# Fitting a helical minibinder to a ribonuclease P protein

How do you grip a surface where greasy side chains sit among lysines and backbone groups that need hydrogen bonds? Whatever displaces water there has to make up for the interactions it removes. That is the problem posed by this site on the ribonuclease P protein component from the Microgenomates group.

Target sequence: MLPSDRTLKATEYDKVKKLGKVYQSNSFQLLINDRKDKNLTKFGFIISNNVDKLAVHRNRVKRAMRESARQTMFSIPNGMDMIFIAKQNIVKMTTDEIMKEMKEYLLNTRFN

Starting 68-residue minibinder: MTKAEKIAALRAIMARYEELFKKMPALIANADGETRERLEEIHKEMSQAYFAIYDLVEKLQDELDAEQ

Predicted complex (target, then binder):
């Protein structure tokens, strides 16, 4: 479970959308706002109904993304707000495939 | 244009933005000084425009689904 001090609150999403920069991966987009402070990096997740109409499917994707963030959070520099936004093709991927892509992205990307 | 046609056109524009976003990290990494700062601001402006389109597409798609 992702800790609450690492989770973006719903009220924080609009600020990240307004200030952040978009980066691309195969199955998701990543929106990053560099707060330019030393506070913990926080994570958010958007899986639109238009990606998949069934809540059980969207919840599987959200859980995979949250667990990937939890497993990598100590390897990521502080000071950022990150929103992972699912792409349409993510629903065809297994949980393991989603987590592998996301963890490789987070561990191999320079954030500066 | 029908609502479905507007959605398709906006999604096509978003797809073009997504291709440009793939190039931005390398362009910024290979730039310095004032050029790098301008490219970082351009990246931010592109991201703002992209999410304005993203939000509009989400709204139009929800409206279309409700009509059916």
């Amino acid at each position: 479970m992702l800790p609450s001090d690492r989770t973006l609150k719903a009220t924080e999403y609009d600020k990240v959308k307004k200030l952040g920069k978009v980066y691309q991966s195969n199955s998701f987009q990543l929106l990053i706002n560099d707060r330019k402070d030393k506070n913990l990096t926080k994570f958010g997740f958007i899986i639109s109904n238009n990606v998949d109409k069934l809540a059980v499917h969207r919840n599987r994707v959200k859980r995979a993304m949250r667990e990937s963030a939890r497993q990598t959070m100590f390897s990521i520099p502080n000071g950022m707000d990150m929103i992972f936004i699912a792409k349409q093709n993510i629903v065809k991927m297994t949980t393991d495939e989603i987590m592998k892509e996301m963890k490789e992205y987070l561990l191999n990307t320079r954030f500066n | 244009m029908t609502k479905a046609e507007k959605i398709a056109a906006l999604r096509a524009i978003m797809a073009r933005y997504e291709e440009l976003f793939k190039k931005m990290p390398a362009l910024i990494a290979n730039a310095d000084g004032e050029t790098r700062e301008r490219l970082e601001e351009i990246h931010k402006e592109m991201s703002q425009a992209y999410f304005a389109i993203y939000d509009l597409v989400e709204k139009l798609q929800d409206e279309l689904d409700a009509e059916q």

The binder's second helix runs across the target's strands to a loop containing S48 and N50, while its first helix sits by target V22, Y23 and Q24. All structures and binding changes here come from computer prediction, with nothing measured at the bench. Each trial mutates the incumbent, meaning the best design so far.

## Trial 1: F21Y, H43Y, E58M

This combination scores far below the starting design and has no reliable pose. Originally, binder F21 rests on target V22, H43 hydrogen-bonds to that valine's backbone, and E58 bonds to target S48 and N50. Tyrosine probably cannot reproduce the histidine's geometry, and methionine lacks the carboxylate, but the effects cannot be separated.

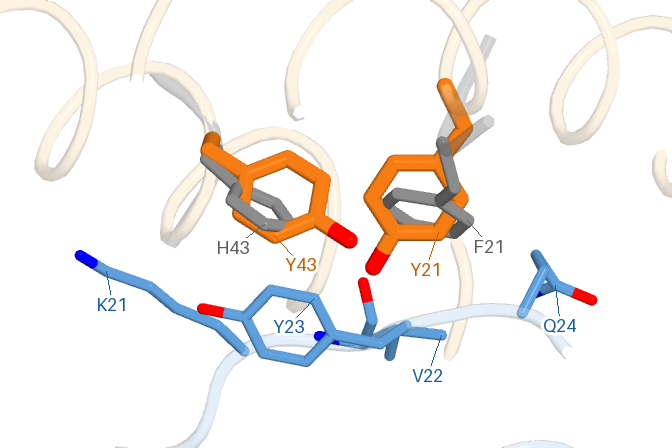
H43Y and F21Y overlaid on the incumbent's pose, with old side chains gray, new ones orange, and target K21, V22, Y23 and Q24 blue. The close-ups each come from a single predicted structure, whose polar contacts are dashed; only those that persist from model to model count as bonds in the text.

## Trial 2: E18D, E40I, Y50I

These mutations are computed to be strongly unfavorable, leaving the binder's placement uncertain. The isoleucines cannot supply E40's salt bridge to target K21 or Y50's hydrogen bond to target Q29. Aspartate also shortens a side chain that lies against target Q24.

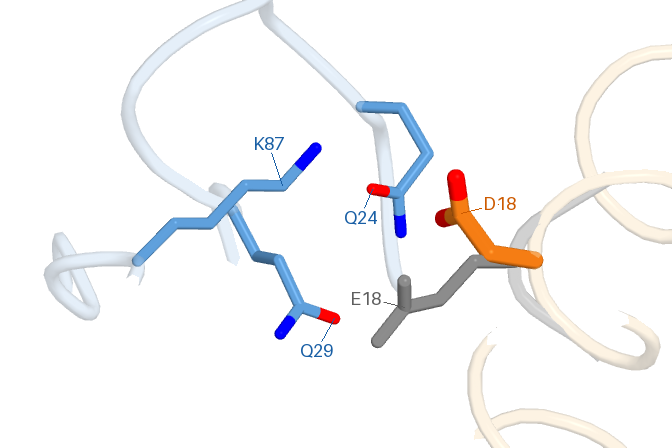
E18D overlaid on the incumbent's pose, near target Q24, Q29 and K87.

## Trial 3: R11N, Y54F

The pair scores below the incumbent. Binder position 11 has no stable contact before or after, and either ring at 54 packs against target I85. The distant salt bridge from E40 to target K21 disappears, but the local contacts do not explain the drop.

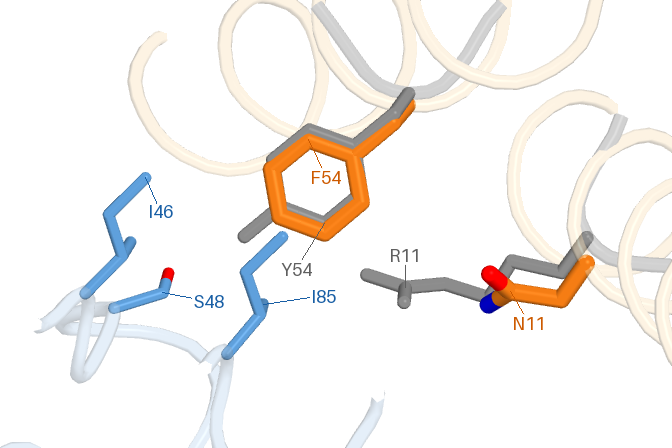
Y54F and R11N, with target I46, S48 and I85.

## Trial 4: K22L, Y54E, E58A

The variant scores far below the incumbent, with no dependable pose. Y54E puts a charge where a ring covers target I85, which is plausibly costly. E58A also removes hydrogen bonds to the target loop, and K22L alters a contact with target Q24.

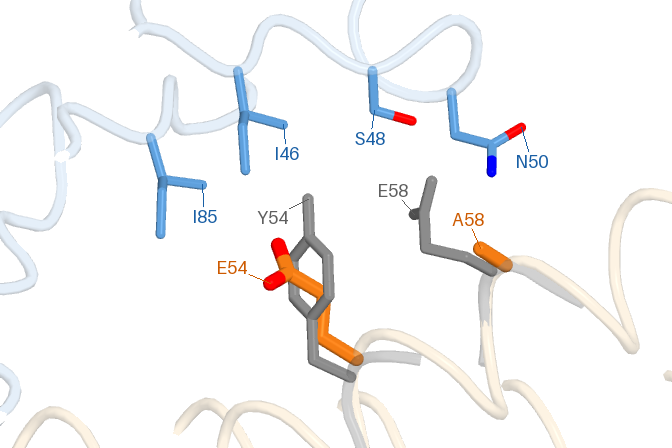
Y54E and E58A overlaid on the incumbent's pose, beside target I46, S48, N50 and I85.

## Trial 5: F21S, D62E

This pair scores about level with the incumbent, which stays. Serine gives up the packing on target V22 and only grazes Q24, while either acid at 62 just brushes target N50. New contacts, including a salt bridge from binder E18 to target K87, may compensate.

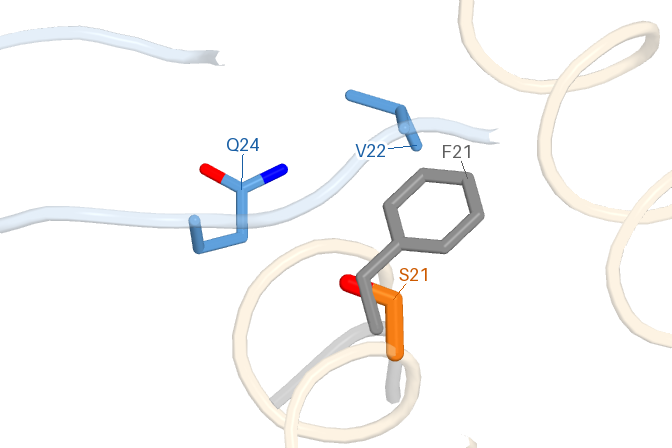
F21S, with target V22 and Q24.

## Trial 6: Y50H, F51M, E58D

Together these are computed to be unfavorable. Binder H50 keeps the hydrogen bond to target Q29, and D58 bonds to the target loop. However, F51 contacts target V22, L31 and I85, whereas M51 contacts K17 and I85. The pose shifts and the first helix loses its packing on target V22 and Q24, suggesting that the new polar contacts do not repay the lost packing.

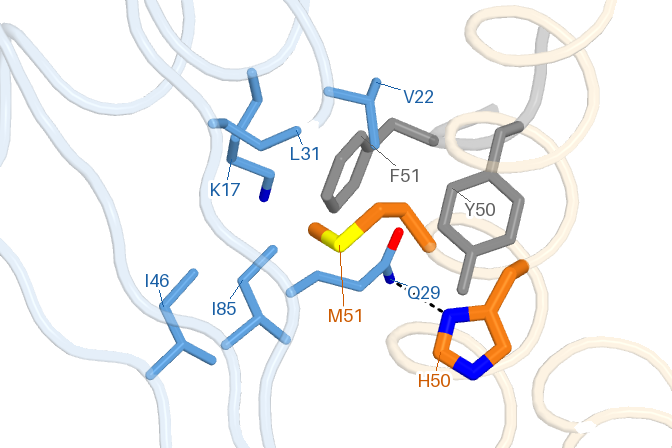
F51M and Y50H among target K17, V22, Q29, L31, I46 and I85.

## Trial 7: F51Y, E58D

The result scores below the incumbent, and its pose is unreliable. Tyrosine may bring an unsatisfied hydroxyl into the target's V22, L31 and I85 patch, although the shorter acid at 58 could also be responsible.

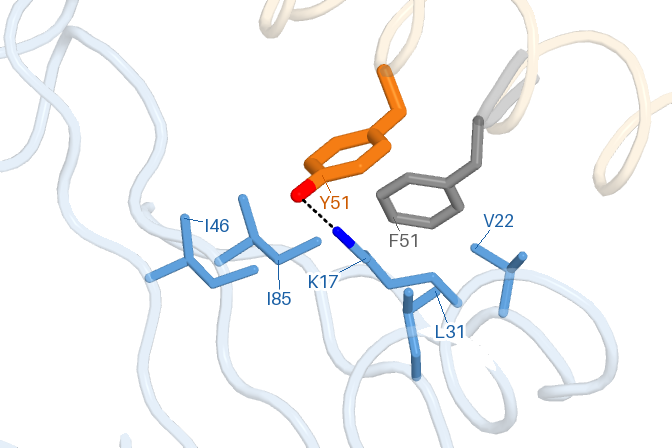
F51Y, with target K17, V22, L31, I46 and I85.

## Trial 8: E40Q, Y54E

The computed effect is strongly unfavorable, and no trustworthy pose emerges. E40Q neutralizes the partner of target K21, while Y54E again replaces the ring on target I85. Both variants carrying that glutamate fare badly, hinting that the spot dislikes an acid, though neither isolates it.

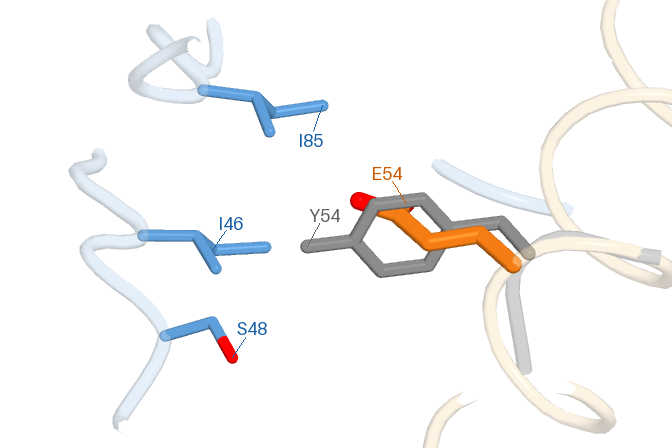
Y54E overlaid on the incumbent's pose, near target I46, S48 and I85.

## Trial 9: E18G, Y54F

This pair scores above the incumbent, and both mutations carry forward. Glycine nearly gives up the contact with target Q24, while F54 still covers target I85. Dropping a hydroxyl seems reasonable beside isoleucine, but Y54F also appears in the unfavorable trial 3, so the contacts leave this gain unexplained.

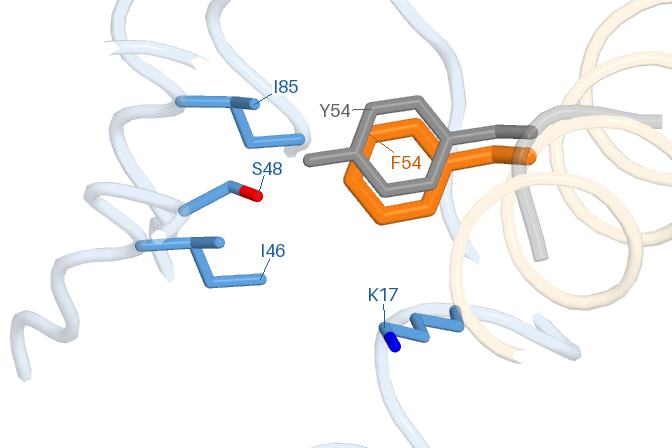
Y54F, with target K17, I46, S48 and I85.

## Trial 10: H43M, K44R

Against the new incumbent, these mutations are computed to be strongly unfavorable, with no settled pose. Binder H43 fits against target K21 and Y23 while bonding to the V22 backbone, and K44 lies along target L19 and K21. Methionine can pack but cannot replace that hydrogen bond, a likely contributor.

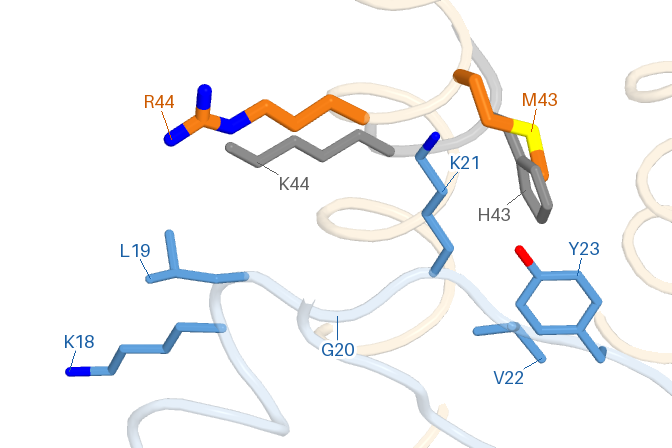
H43M and K44R beside the target stretch from K18 to Y23.

## Trial 11: F21H, K22N

The variant scores far below the incumbent and cannot be placed with confidence. Binder F21 contacts target V22 and Q24, and K22 also leans on Q24. Since serine at 21 is tolerated in trial 5, polarity there is an insufficient explanation. Shortening K22, or disturbing both positions once E18 is gone, may matter more.

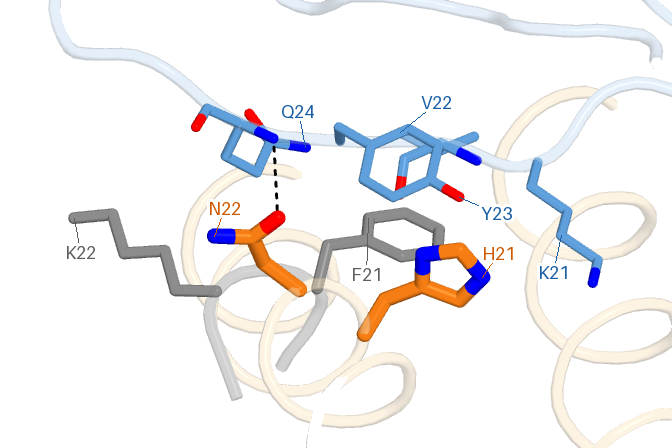
F21H and K22N, with target K21, V22, Y23 and Q24.

## Trial 12: H43V, K44W

These two score far below the incumbent, without a credible pose. Valine's side chain cannot hydrogen-bond to the target V22 backbone, and a rigid tryptophan may crowd target L19 and K21 where a flexible lysine fits.

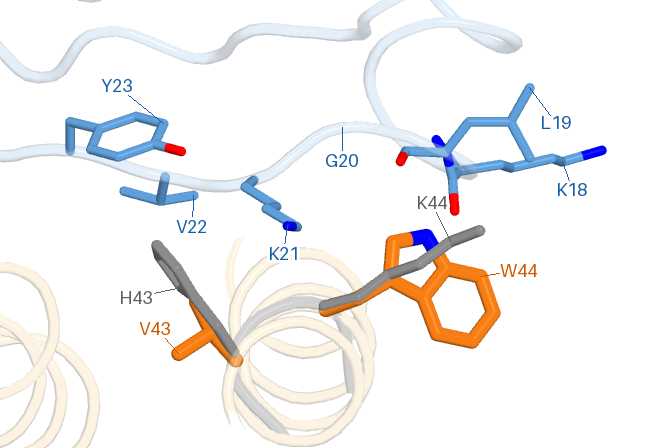
H43V and K44W overlaid on the incumbent's pose, along target K18 to Y23.

## Trial 13: R36F, K44R

This pair is computed to be unfavorable. Position 36 loses a marginal contact with target N112, and R44 only skims the L19 and K21 surface that lysine packs against. First-helix packing on target Y23 and Q24 also fades. Arginine's broad tip may fit poorly despite its identical charge.

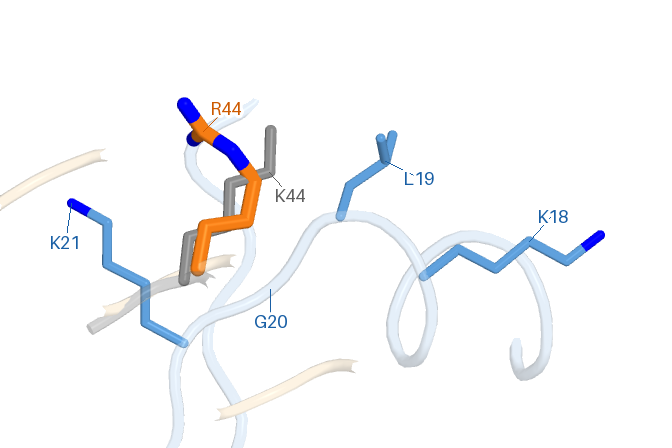
K44R, with target K18, L19, G20 and K21.

## Trial 14: K23L, F51I

The variant scores far above the incumbent and replaces it. Binder I51 keeps the contacts with target K17, V22 and L31 but leaves I85, and Y50 gains packing on V22. A compact branched side chain may let the helix settle better. Position 23 has no steady target contact either way, yet leucine could help the binder's fold, so the credit belongs to the pair.

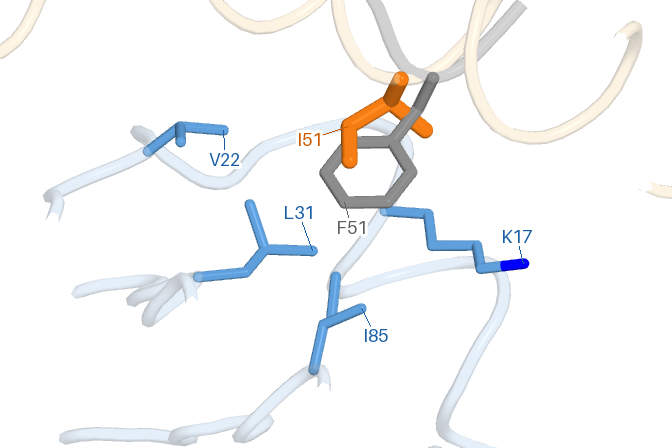
F51I among target K17, V22, L31 and I85.

## Trial 15: R11N, M14Q, A15E

These mutations are computed to be favorable, and all three are kept. Binder N11 hydrogen-bonds to target N50 and Q88, which arginine only brushes. Q14 grazes target Q29, and E15 makes no lasting contact.

Binder F54, V57 and Q61 gain packing on target I46, N50 and N49, respectively. This apparently offsets losing F21's contact with target Q24 and the hydrogen bonds from Q48 to the target K18 backbone and from E58 to N50. N11 makes no such bonds in trial 3, so its role seems to depend on context.

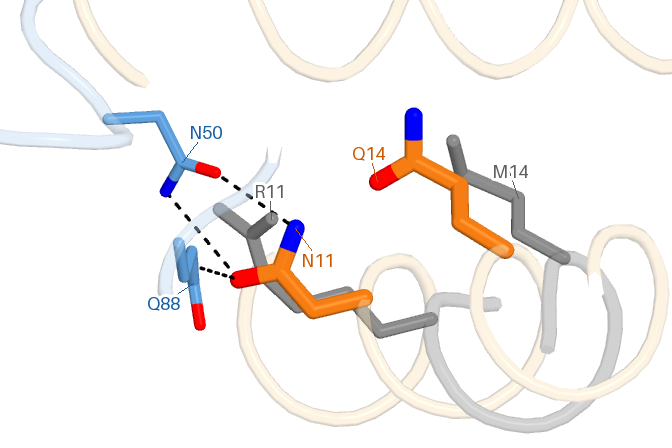
R11N and M14Q, with target N50 and Q88.

## Trial 16: P25R, E40D, S47R

This set scores far below the incumbent and yields no convincing pose. Binder S47 tucks against target K21 and V22 and bonds to the V22 backbone, probably leaving little room for arginine. E40D may also strain the salt bridge to target K21, and P25R adds bulk near target Y23.

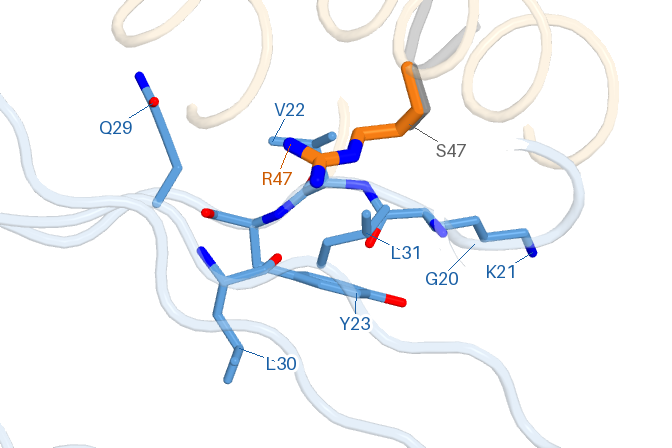
S47R overlaid on the incumbent's pose, near target G20 to Y23 and Q29 to L31.

## The best design and what the target wants

The trial 15 design is the overall best. It carries R11N, M14Q, A15E, E18G, K23L, F51I and Y54F, scores far above the start, and has a confidently predicted interface.

Final sequence: MTKAEKIAALNAIQERYGELFKLMPALIANADGETRERLEEIHKEMSQAYIAIFDLVEKLQDELDAEQ

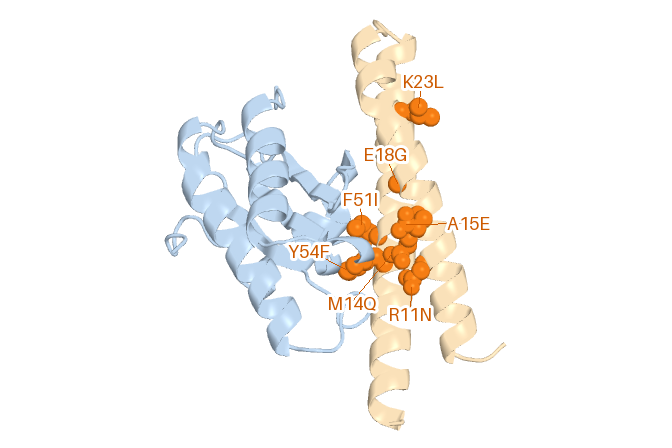
The final complex, with the target pale blue, the binder pale orange and mutated side chains as orange spheres.

The predictions favor a hydrophobic center: binder I51 against target V22 and L31, F54 over I46 and I85, and Y50 packing on V22 while bonding to Q29. Beside it, they favor histidine at 43 and a small serine at 47 to satisfy the target V22 backbone, with lysine at 44 along target L19 and K21.

At the rim, the favored design pairs binder E40, D55 and D65 with target K21, K17 and K53, although the last two pairs are untested. Polar N11, E58 and Q61 hydrogen-bond to the target loop, and K22 rests on target Q24.

The predictions argue against an acid at binder position 54, tyrosine or methionine at 51, bulkier residues at 44 or 47, and replacing H43 or E40. Every trial changes several residues at once, so each of these preferences remains an inference.